# Reviewing a minibinder against a thioesterase domain-containing protein

A tryptophan on a helix near the N-terminus marks one side of the site on this target, a thioesterase domain-containing protein. The site continues across a second helix to the edge of a β-strand.

Target sequence: MAERESRPLAWLGIETVKAGRGEVALEMEGRPDFADGDRIHRGFLAVLAQSALEGAIAADAVPGQAASGFDLQCNFTGVARAGERLRAVARVVHSGRRTALAECTITGPQGRLIGTATATFQPAEADG

Starting design, a 69-residue minibinder: MRTLSLRFPDLGVDVDVTIDGDRYHARLTSDDDDPDDDRNARAAAMLLVEALESGNTDLARQVLEAFRN

Here is the predicted structure of the unmutated complex.
């Protein structure tokens, strides 16, 4: 994975644990500055999920194809706490010419379920 | 249930976020034709939306500083 990505992603410290066609596992430390009190802001969990979902879809897609639309739905039924190492595993469920669908599970230590997410992607217009 | 809609013209990104209990729903669109820049811009925009939605000015400042590079 290239380290020259945008500065916000570098700031998050998201690490790739596994990457293959249609499946990605990422990890991230639940830093205290990502938390409100002891609970990690859901936006950070959503970005972790998005990163894993986009990675899985990108690994399965035509190289260089941009996405114009991204619909992310998350259910955070558990709590991610400051100090916990978080893991997101995503895989492609469907890959078509117009739409890709992926799913992701976010877990904390010992595999504790924090949430699940699904995403759909819509390709951008091709370069002229 | 809370809904926040933001437009980020400098990033070329539109973000709609709905938060309802333990559910978080985000719809993000982009008009940039570089897939790596699109991916990163959407992530940055989503973090900024979360910071603004939560009223956390320290978080919003951190996101803006990280994105500014």
């Amino acid at each position: 994975m290239a380290e020259r990505e945008s500065r916000p992603l570098a700031w998050l410290g998201i690490e790739t644990v596994k990457a293959g066609r249609g499946e990605v596992a990422l990890e991230m430390e639940g830093r205290p500055d990502f938390a409100d009190g002891d609970r990690i802001h859901r936006g950070f969990l959503a970005v972790l999920a998005q990163s894993a979902l986009e990675g899985a879809i990108a690994a399965d897609a035509v190289p260089g194809q941009a996405a114009s639309g991204f619909d992310l739905q998350c259910n955070f039924t558990g709590v991610a706490r400051a100090g916990e190492r978080l893991r997101a595993v995503a895989r492609v469920v469907h890959s078509g010419r117009r739409t890709a669908l992926a799913e992701c599970t976010i877990t904390g230590p010992q595999g504790r379920l924090i949430g699940t997410a699904t995403a759909t992607f819509q390709p951008a217009e091709a370069d002229g | 249930m809370r809904t926040l809609s933001l437009r980020f013209p400098d990033l070329g990104v539109d973000v709609d976020v709905t938060i309802d209990g333990d559910r978080y729903h985000a719809r993000l669109t982009s008009d940039d034709d570089d897939p790596d820049d699109d991916r990163n811009a959407r992530a940055a925009a989503m973090l900024l939306v979360e910071a603004l939605e939560s009223g956390n000015t320290d978080l919003a400042r951190q996101v803006l500083e990280a994105f500014r590079n």

At the start, binder strand 3 pairs with the target strand from F70 to F76, binder helix 1 lies along target G43 to E54, and binder helix 2 covers target P8 and W11. All structures are computed, and effects on binding are estimated from those models rather than measured. Each step makes replacements in the template, the best design so far.

## Step 1: D22R/F67V

D22R/F67V sharply decreases predicted affinity. In the template, loop residue D22 makes a backbone hydrogen bond with target F76, and F67 in helix 2 rests on target P8. The variant cannot be placed reliably. Repulsion between the arginine and target R42, or thinner packing from valine, could be responsible.

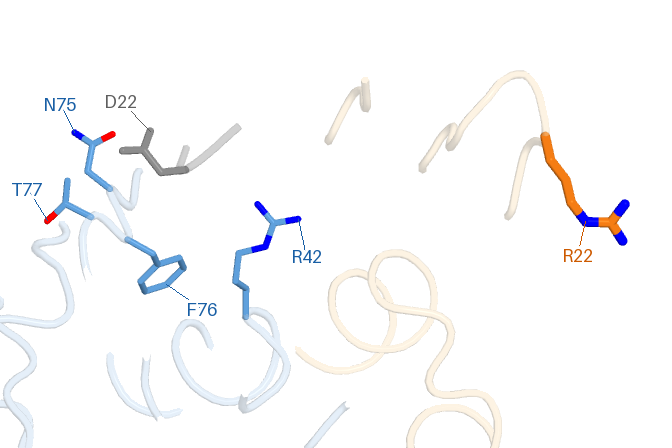
D22R laid onto the template's pose near target R42 and F76, with the old side chain gray, the new one orange and target residues blue. These views use one predicted model apiece and draw its polar contacts as dashes; the text goes by what most predictions agree on, which may be fewer bonds.

## Step 2: Y24P/R39D

Y24P/R39D is expected to be a far weaker binder, and no dependable complex emerges. Y24 in strand 3 pairs with the backbone of target C74, while R39 in helix 1 forms a salt bridge with target E54. Either replacement could do harm: proline lacks the amide hydrogen used in strand pairing, and aspartate would face a like charge.

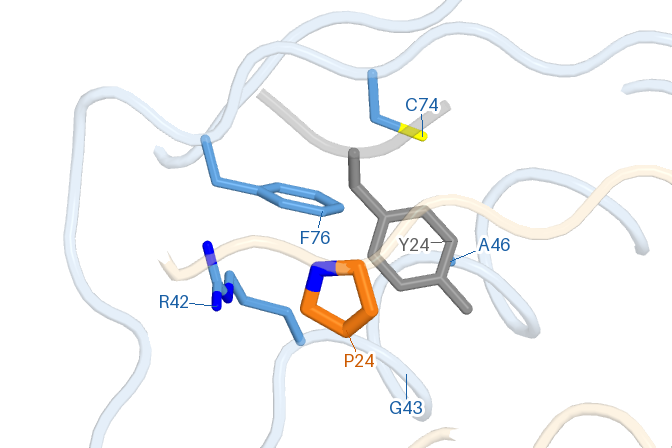
Y24P superimposed on the template's pose, beside target A46, C74 and F76.

## Step 3: D33N/M46Y

D33N/M46Y leaves predicted binding about the same and is not kept. In helix 1, tyrosine covers target A46, V47, Q50 and L72 just as methionine does, suggesting that this patch accepts different large, mostly nonpolar side chains. Binder loop position 33 only grazes the target around A66, before and after.

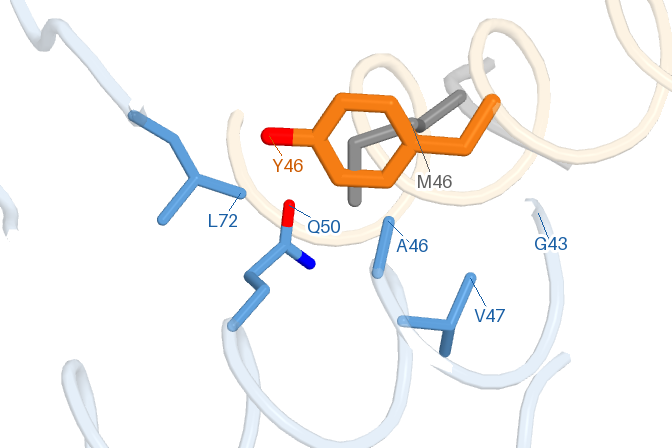
M46Y among target A46, V47, Q50 and L72.

## Step 4: P35D/R42D

P35D/R42D comes out far behind in the prediction, with its placement uncertain. In helix 1, P35 has no consistent target contact, but binder R42 forms a salt bridge with target E54 and leans on target F70. Reversing that charge is a plausible cause, although losing the proline may also matter.

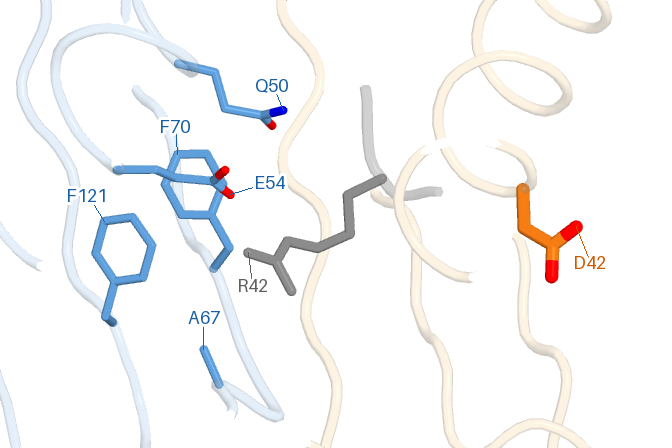
Binder R42D laid onto the template's pose near target Q50, E54 and F70.

## Step 5: V63I

With V63I, predicted affinity is essentially unchanged, and the template stays. Both side chains reach target W11 from helix 2, while binder Q62 loses its contact with that ring. The extra methyl group seems only to redistribute the packing.

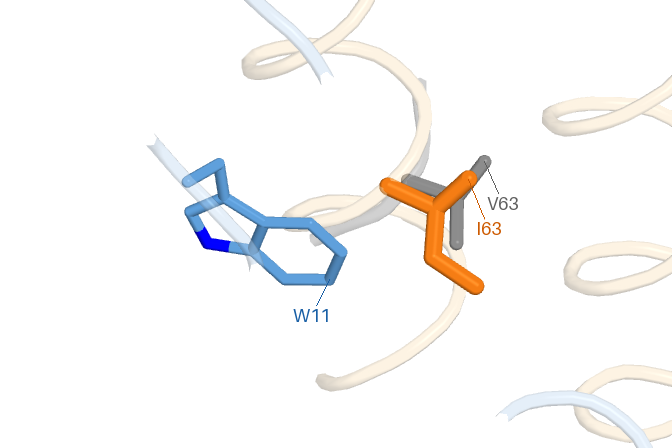
V63I beside target W11.

## Step 6: A66T

A66T is predicted to improve binding and enters the template. Alanine in helix 2 touches target W11, and threonine reaches target R7 as well, so a small branched side chain probably fills this space better. Elsewhere, binder Y24 and A26 gain packing against target C74 and L72, respectively, while binder M46 loses touch with L72.

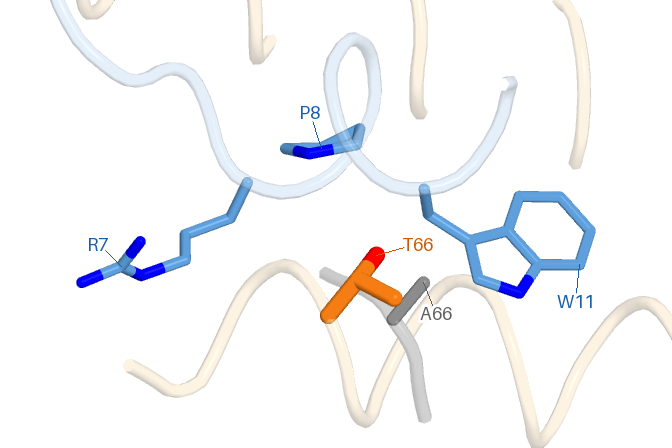
A66T with target R7, P8 and W11.

## Step 7: M46E/L47A

Predicted affinity decreases steeply with M46E/L47A, which has no trustworthy bound model. In the template's helix 1, M46 covers target A46, V47 and Q50, and L47 meets target W11, L12, F44 and V47. Burying a charge while shortening its neighbour probably undermines this hydrophobic centre, though the two effects cannot be separated.

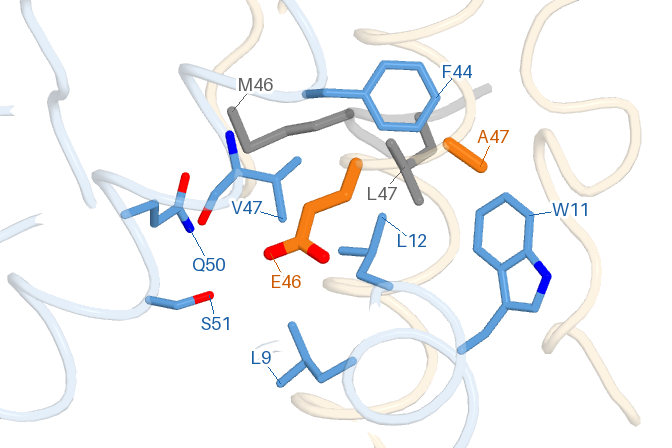
M46E/L47A superimposed on the template's pose, with target W11, F44, V47 and Q50.

## Step 8: A44V/T66Q

A44V/T66Q is predicted to bind worse. Glutamine keeps target W11 but loses threonine's contact with target R7, perhaps because a longer, flexible side chain fits less snugly. In helix 1, A44 only brushes target P8, and valine makes no lasting contact. Binder L47 also loses target L12, and either replacement could underlie the decline.

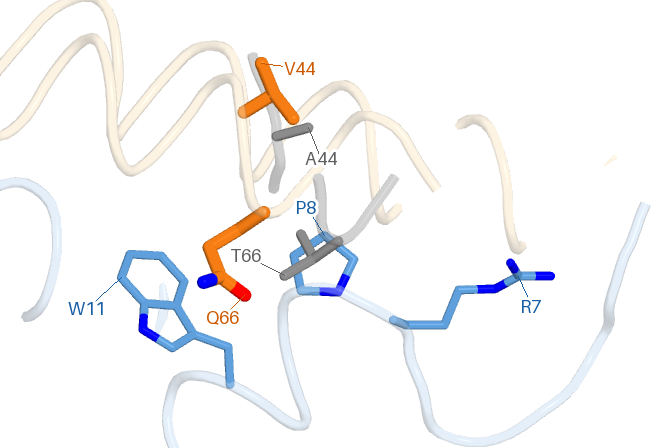
T66Q and A44V near target R7, P8 and W11.

## Step 9: Y24M/A26S/D38T

Y24M/A26S/D38T comes out ahead in the prediction and becomes the template. In strand 3, M24 and S26 preserve the backbone hydrogen bonds to target C74 and L72 but pack less widely, with M24 retaining only target F76. Position 38 in helix 1 gives up its faint contact with target A66 and A67.

Elsewhere, binder D22 gains a salt bridge with target R42 and binder R39 a hydrogen bond with target Q50, while binder R42 loses its bridge to target E54. These mixed changes do not clearly explain the gain or single out one replacement.

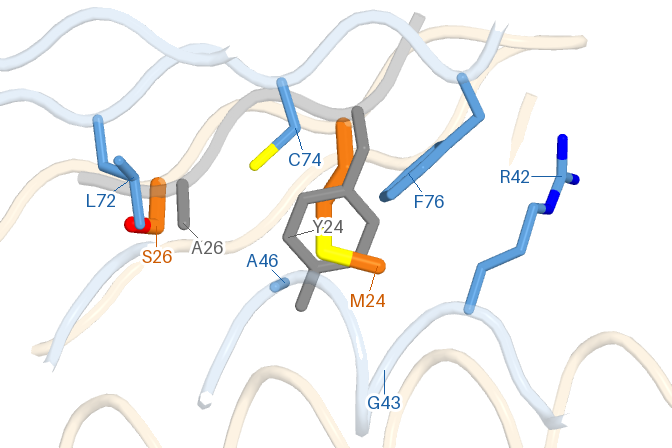
Y24M and A26S alongside target A46, L72, C74 and F76.

## Step 10: M24I/T66R

M24I/T66R is predicted to impair binding. Isoleucine maintains the strand pairing and adds contact with target R42, whereas arginine touches only target W11, where threonine also reaches P8. As in step 8, a long side chain at binder position 66 covers less of the target helix, but its effect is again not isolated.

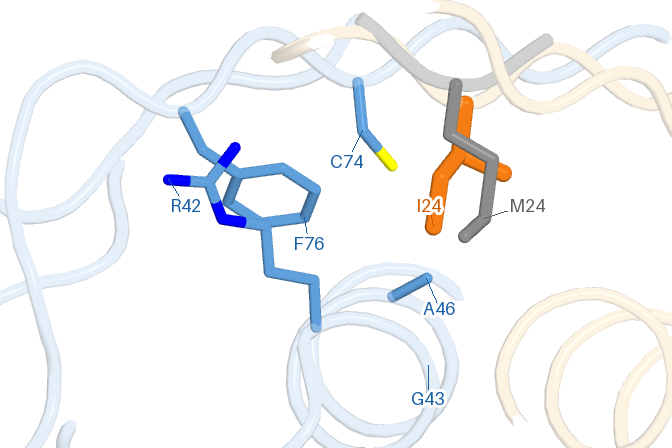
M24I near target R42, C74 and F76.

## Step 11: D22N/N40D

D22N/N40D is expected to be a weaker binder. Neutral N22 keeps the backbone hydrogen bond to target F76 but forfeits the salt bridge with target R42. Position 40 in helix 1 still lies against target P8, now setting a charge beside a nonpolar ring. Either change in charge could be costly.

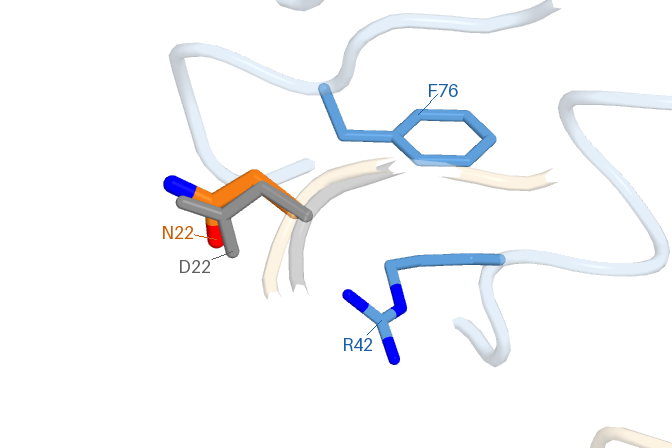
D22N with target R42 and F76.

## Step 12: V63I

On this template, V63I decreases predicted affinity. Isoleucine settles against target W11, which valine now only skims, but binder R42 loses target L72 and binder N56 loses target H41. Those distant losses may outweigh the closer packing. The same replacement is neutral in step 5, so its effect appears to depend on the surrounding sequence.

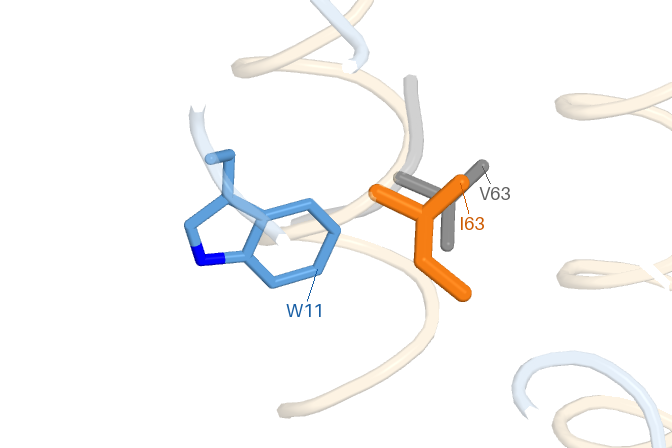
V63I against target W11.

## Step 13: R42M

Binder R42M increases predicted affinity and is carried forward. The arginine hydrogen-bonds to target Q50 and the G69 backbone, and lies against Q50 and L72. Methionine gives up those bonds and nestles against target Q50 and F70.

Along strand 3, binder L28 gains contact with target F70 and binder S30 pairs with the backbone of target S68, although the salt bridge from binder D22 disappears. An uncharged side chain may let the two strands close together further.

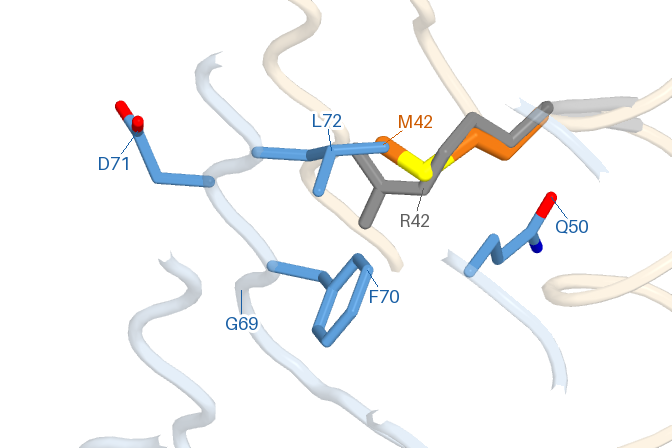
Binder R42M among target Q50, G69, F70 and L72.

## Step 14: M46T/L47V

M46T/L47V is predicted to bind much worse. Threonine retains only target V47, losing A46, Q50 and L72, while valine keeps target F44 and V47 but loses G43. Both are shorter, β-branched residues that suit helices less well, so reduced reach and a less stable helix 1 are plausible causes.

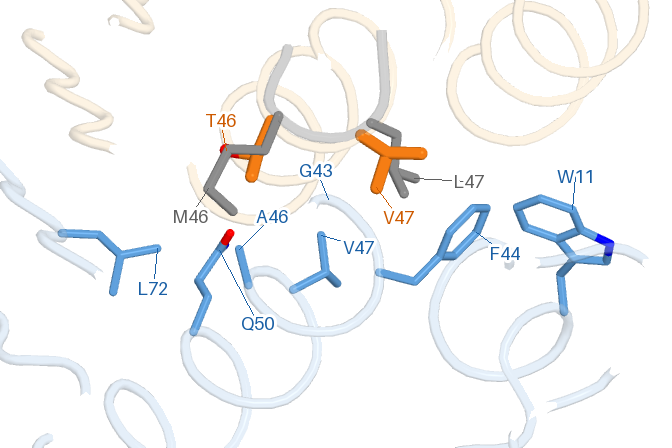
M46T/L47V facing target F44, A46, V47, Q50 and L72.

## Step 15: M24I/M42A

M24I/M42A falls far behind in the prediction. Isoleucine adds target R42 and F76 to methionine's contact with A46, but alanine loses target F70 and scarcely reaches Q50. Binder P35 also parts from target G64 and A66. The space left by alanine is a likely cause, though M24I appears in step 10 too and may contribute.

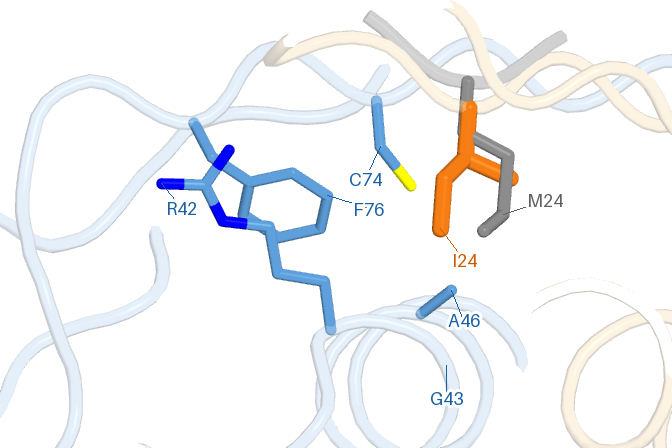
M24I beside target R42, A46 and F76.

## Step 16: M42Q

M42Q comes out about level in the prediction, so methionine stays. Glutamine trades packing against target Q50 and F70 for a hydrogen bond to the F70 backbone. Taken with the arginine, aspartate and alanine variants, this suggests that binder position 42 suits a fairly long, neutral side chain, polar or not.

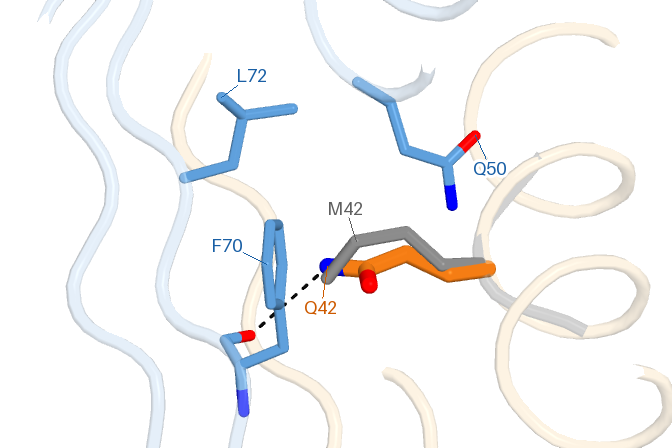
M42Q with target Q50, F70 and L72.

## Step 17: I19L

I19L makes no clear difference to predicted binding and is not retained. Both isomers touch target R42 from strand 2. Binder M42 gains target L72 while binder E50 loses target G43, consistent with an even trade.

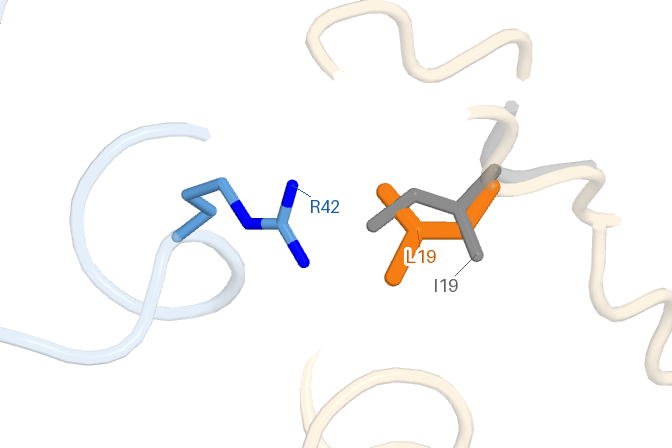
I19L next to target R42.

## Step 18: D37E/A51V

D37E/A51V is expected to be a stronger binder and becomes the template. In helix 1, A51 has no persistent target contact, whereas valine reaches target H41. Binder L59 also gains target W11 and F34, although binder R39, N40 and E50 shed some packing. Position 37 makes no regular contact in either form. Valine's added nonpolar surface is the more visible explanation, but it is not tested alone.

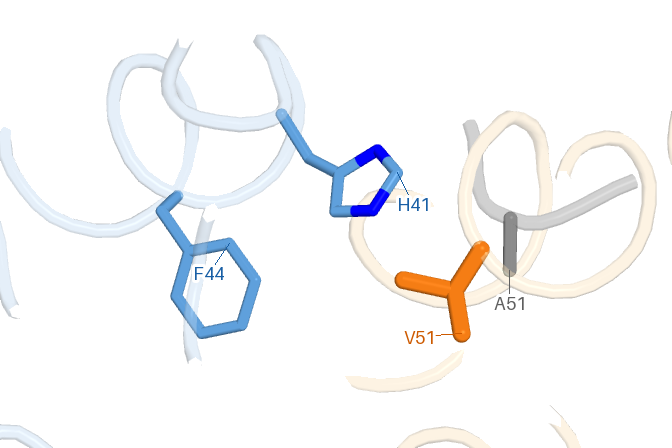
A51V near target H41 and F44.

## The final design

The best design overall comes from step 18 and carries Y24M/A26S/D37E/D38T/R42M/A51V/A66T. It is predicted to bind far better than the start, and its interface is modelled with confidence.

Final sequence: MRTLSLRFPDLGVDVDVTIDGDRMHSRLTSDDDDPDETRNAMAAAMLLVEVLESGNTDLARQVLETFRN

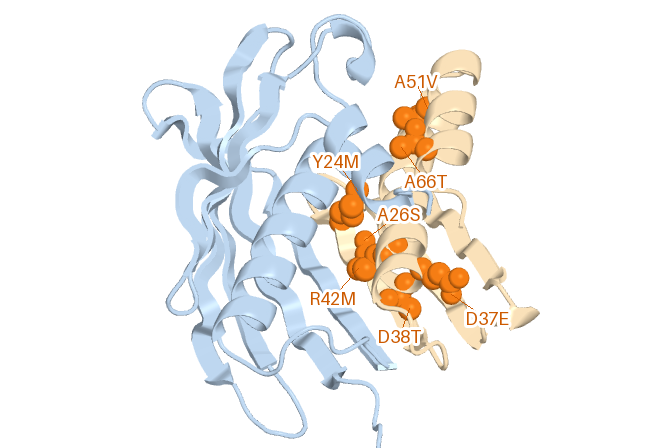
The final complex, with the target pale blue, the binder pale orange and side chains that differ from the start as orange spheres.

## What this target wants from a binder

The predictions favor a binder that extends the target's sheet, with backbone hydrogen bonds from binder positions 22, 24, 26, 28 and 30 to target F76, C74, L72, F70 and S68. Around this pairing, binder H25 and R27 engage target D71, and binder R39 and E50 form salt bridges with target E54 and R42, respectively.

In binder helix 1, they favor side chains that cover target F44, V47, Q50 and F70: methionine or glutamine at 42, methionine or tyrosine at 46, and leucine at 47. Valine at 51 may help by reaching target H41. In helix 2, they favor threonine at 66, with binder L59, V63 and F67 gathered around target W11.

The replacements to avoid are less certain, because most appear only in pairs. The models argue against proline in the pairing strand, acidic residues at binder positions 39, 42 or 46, short side chains at 42, 46 or 47, long ones at 66, loss of aspartate at 22, and isoleucine at 24 or 63.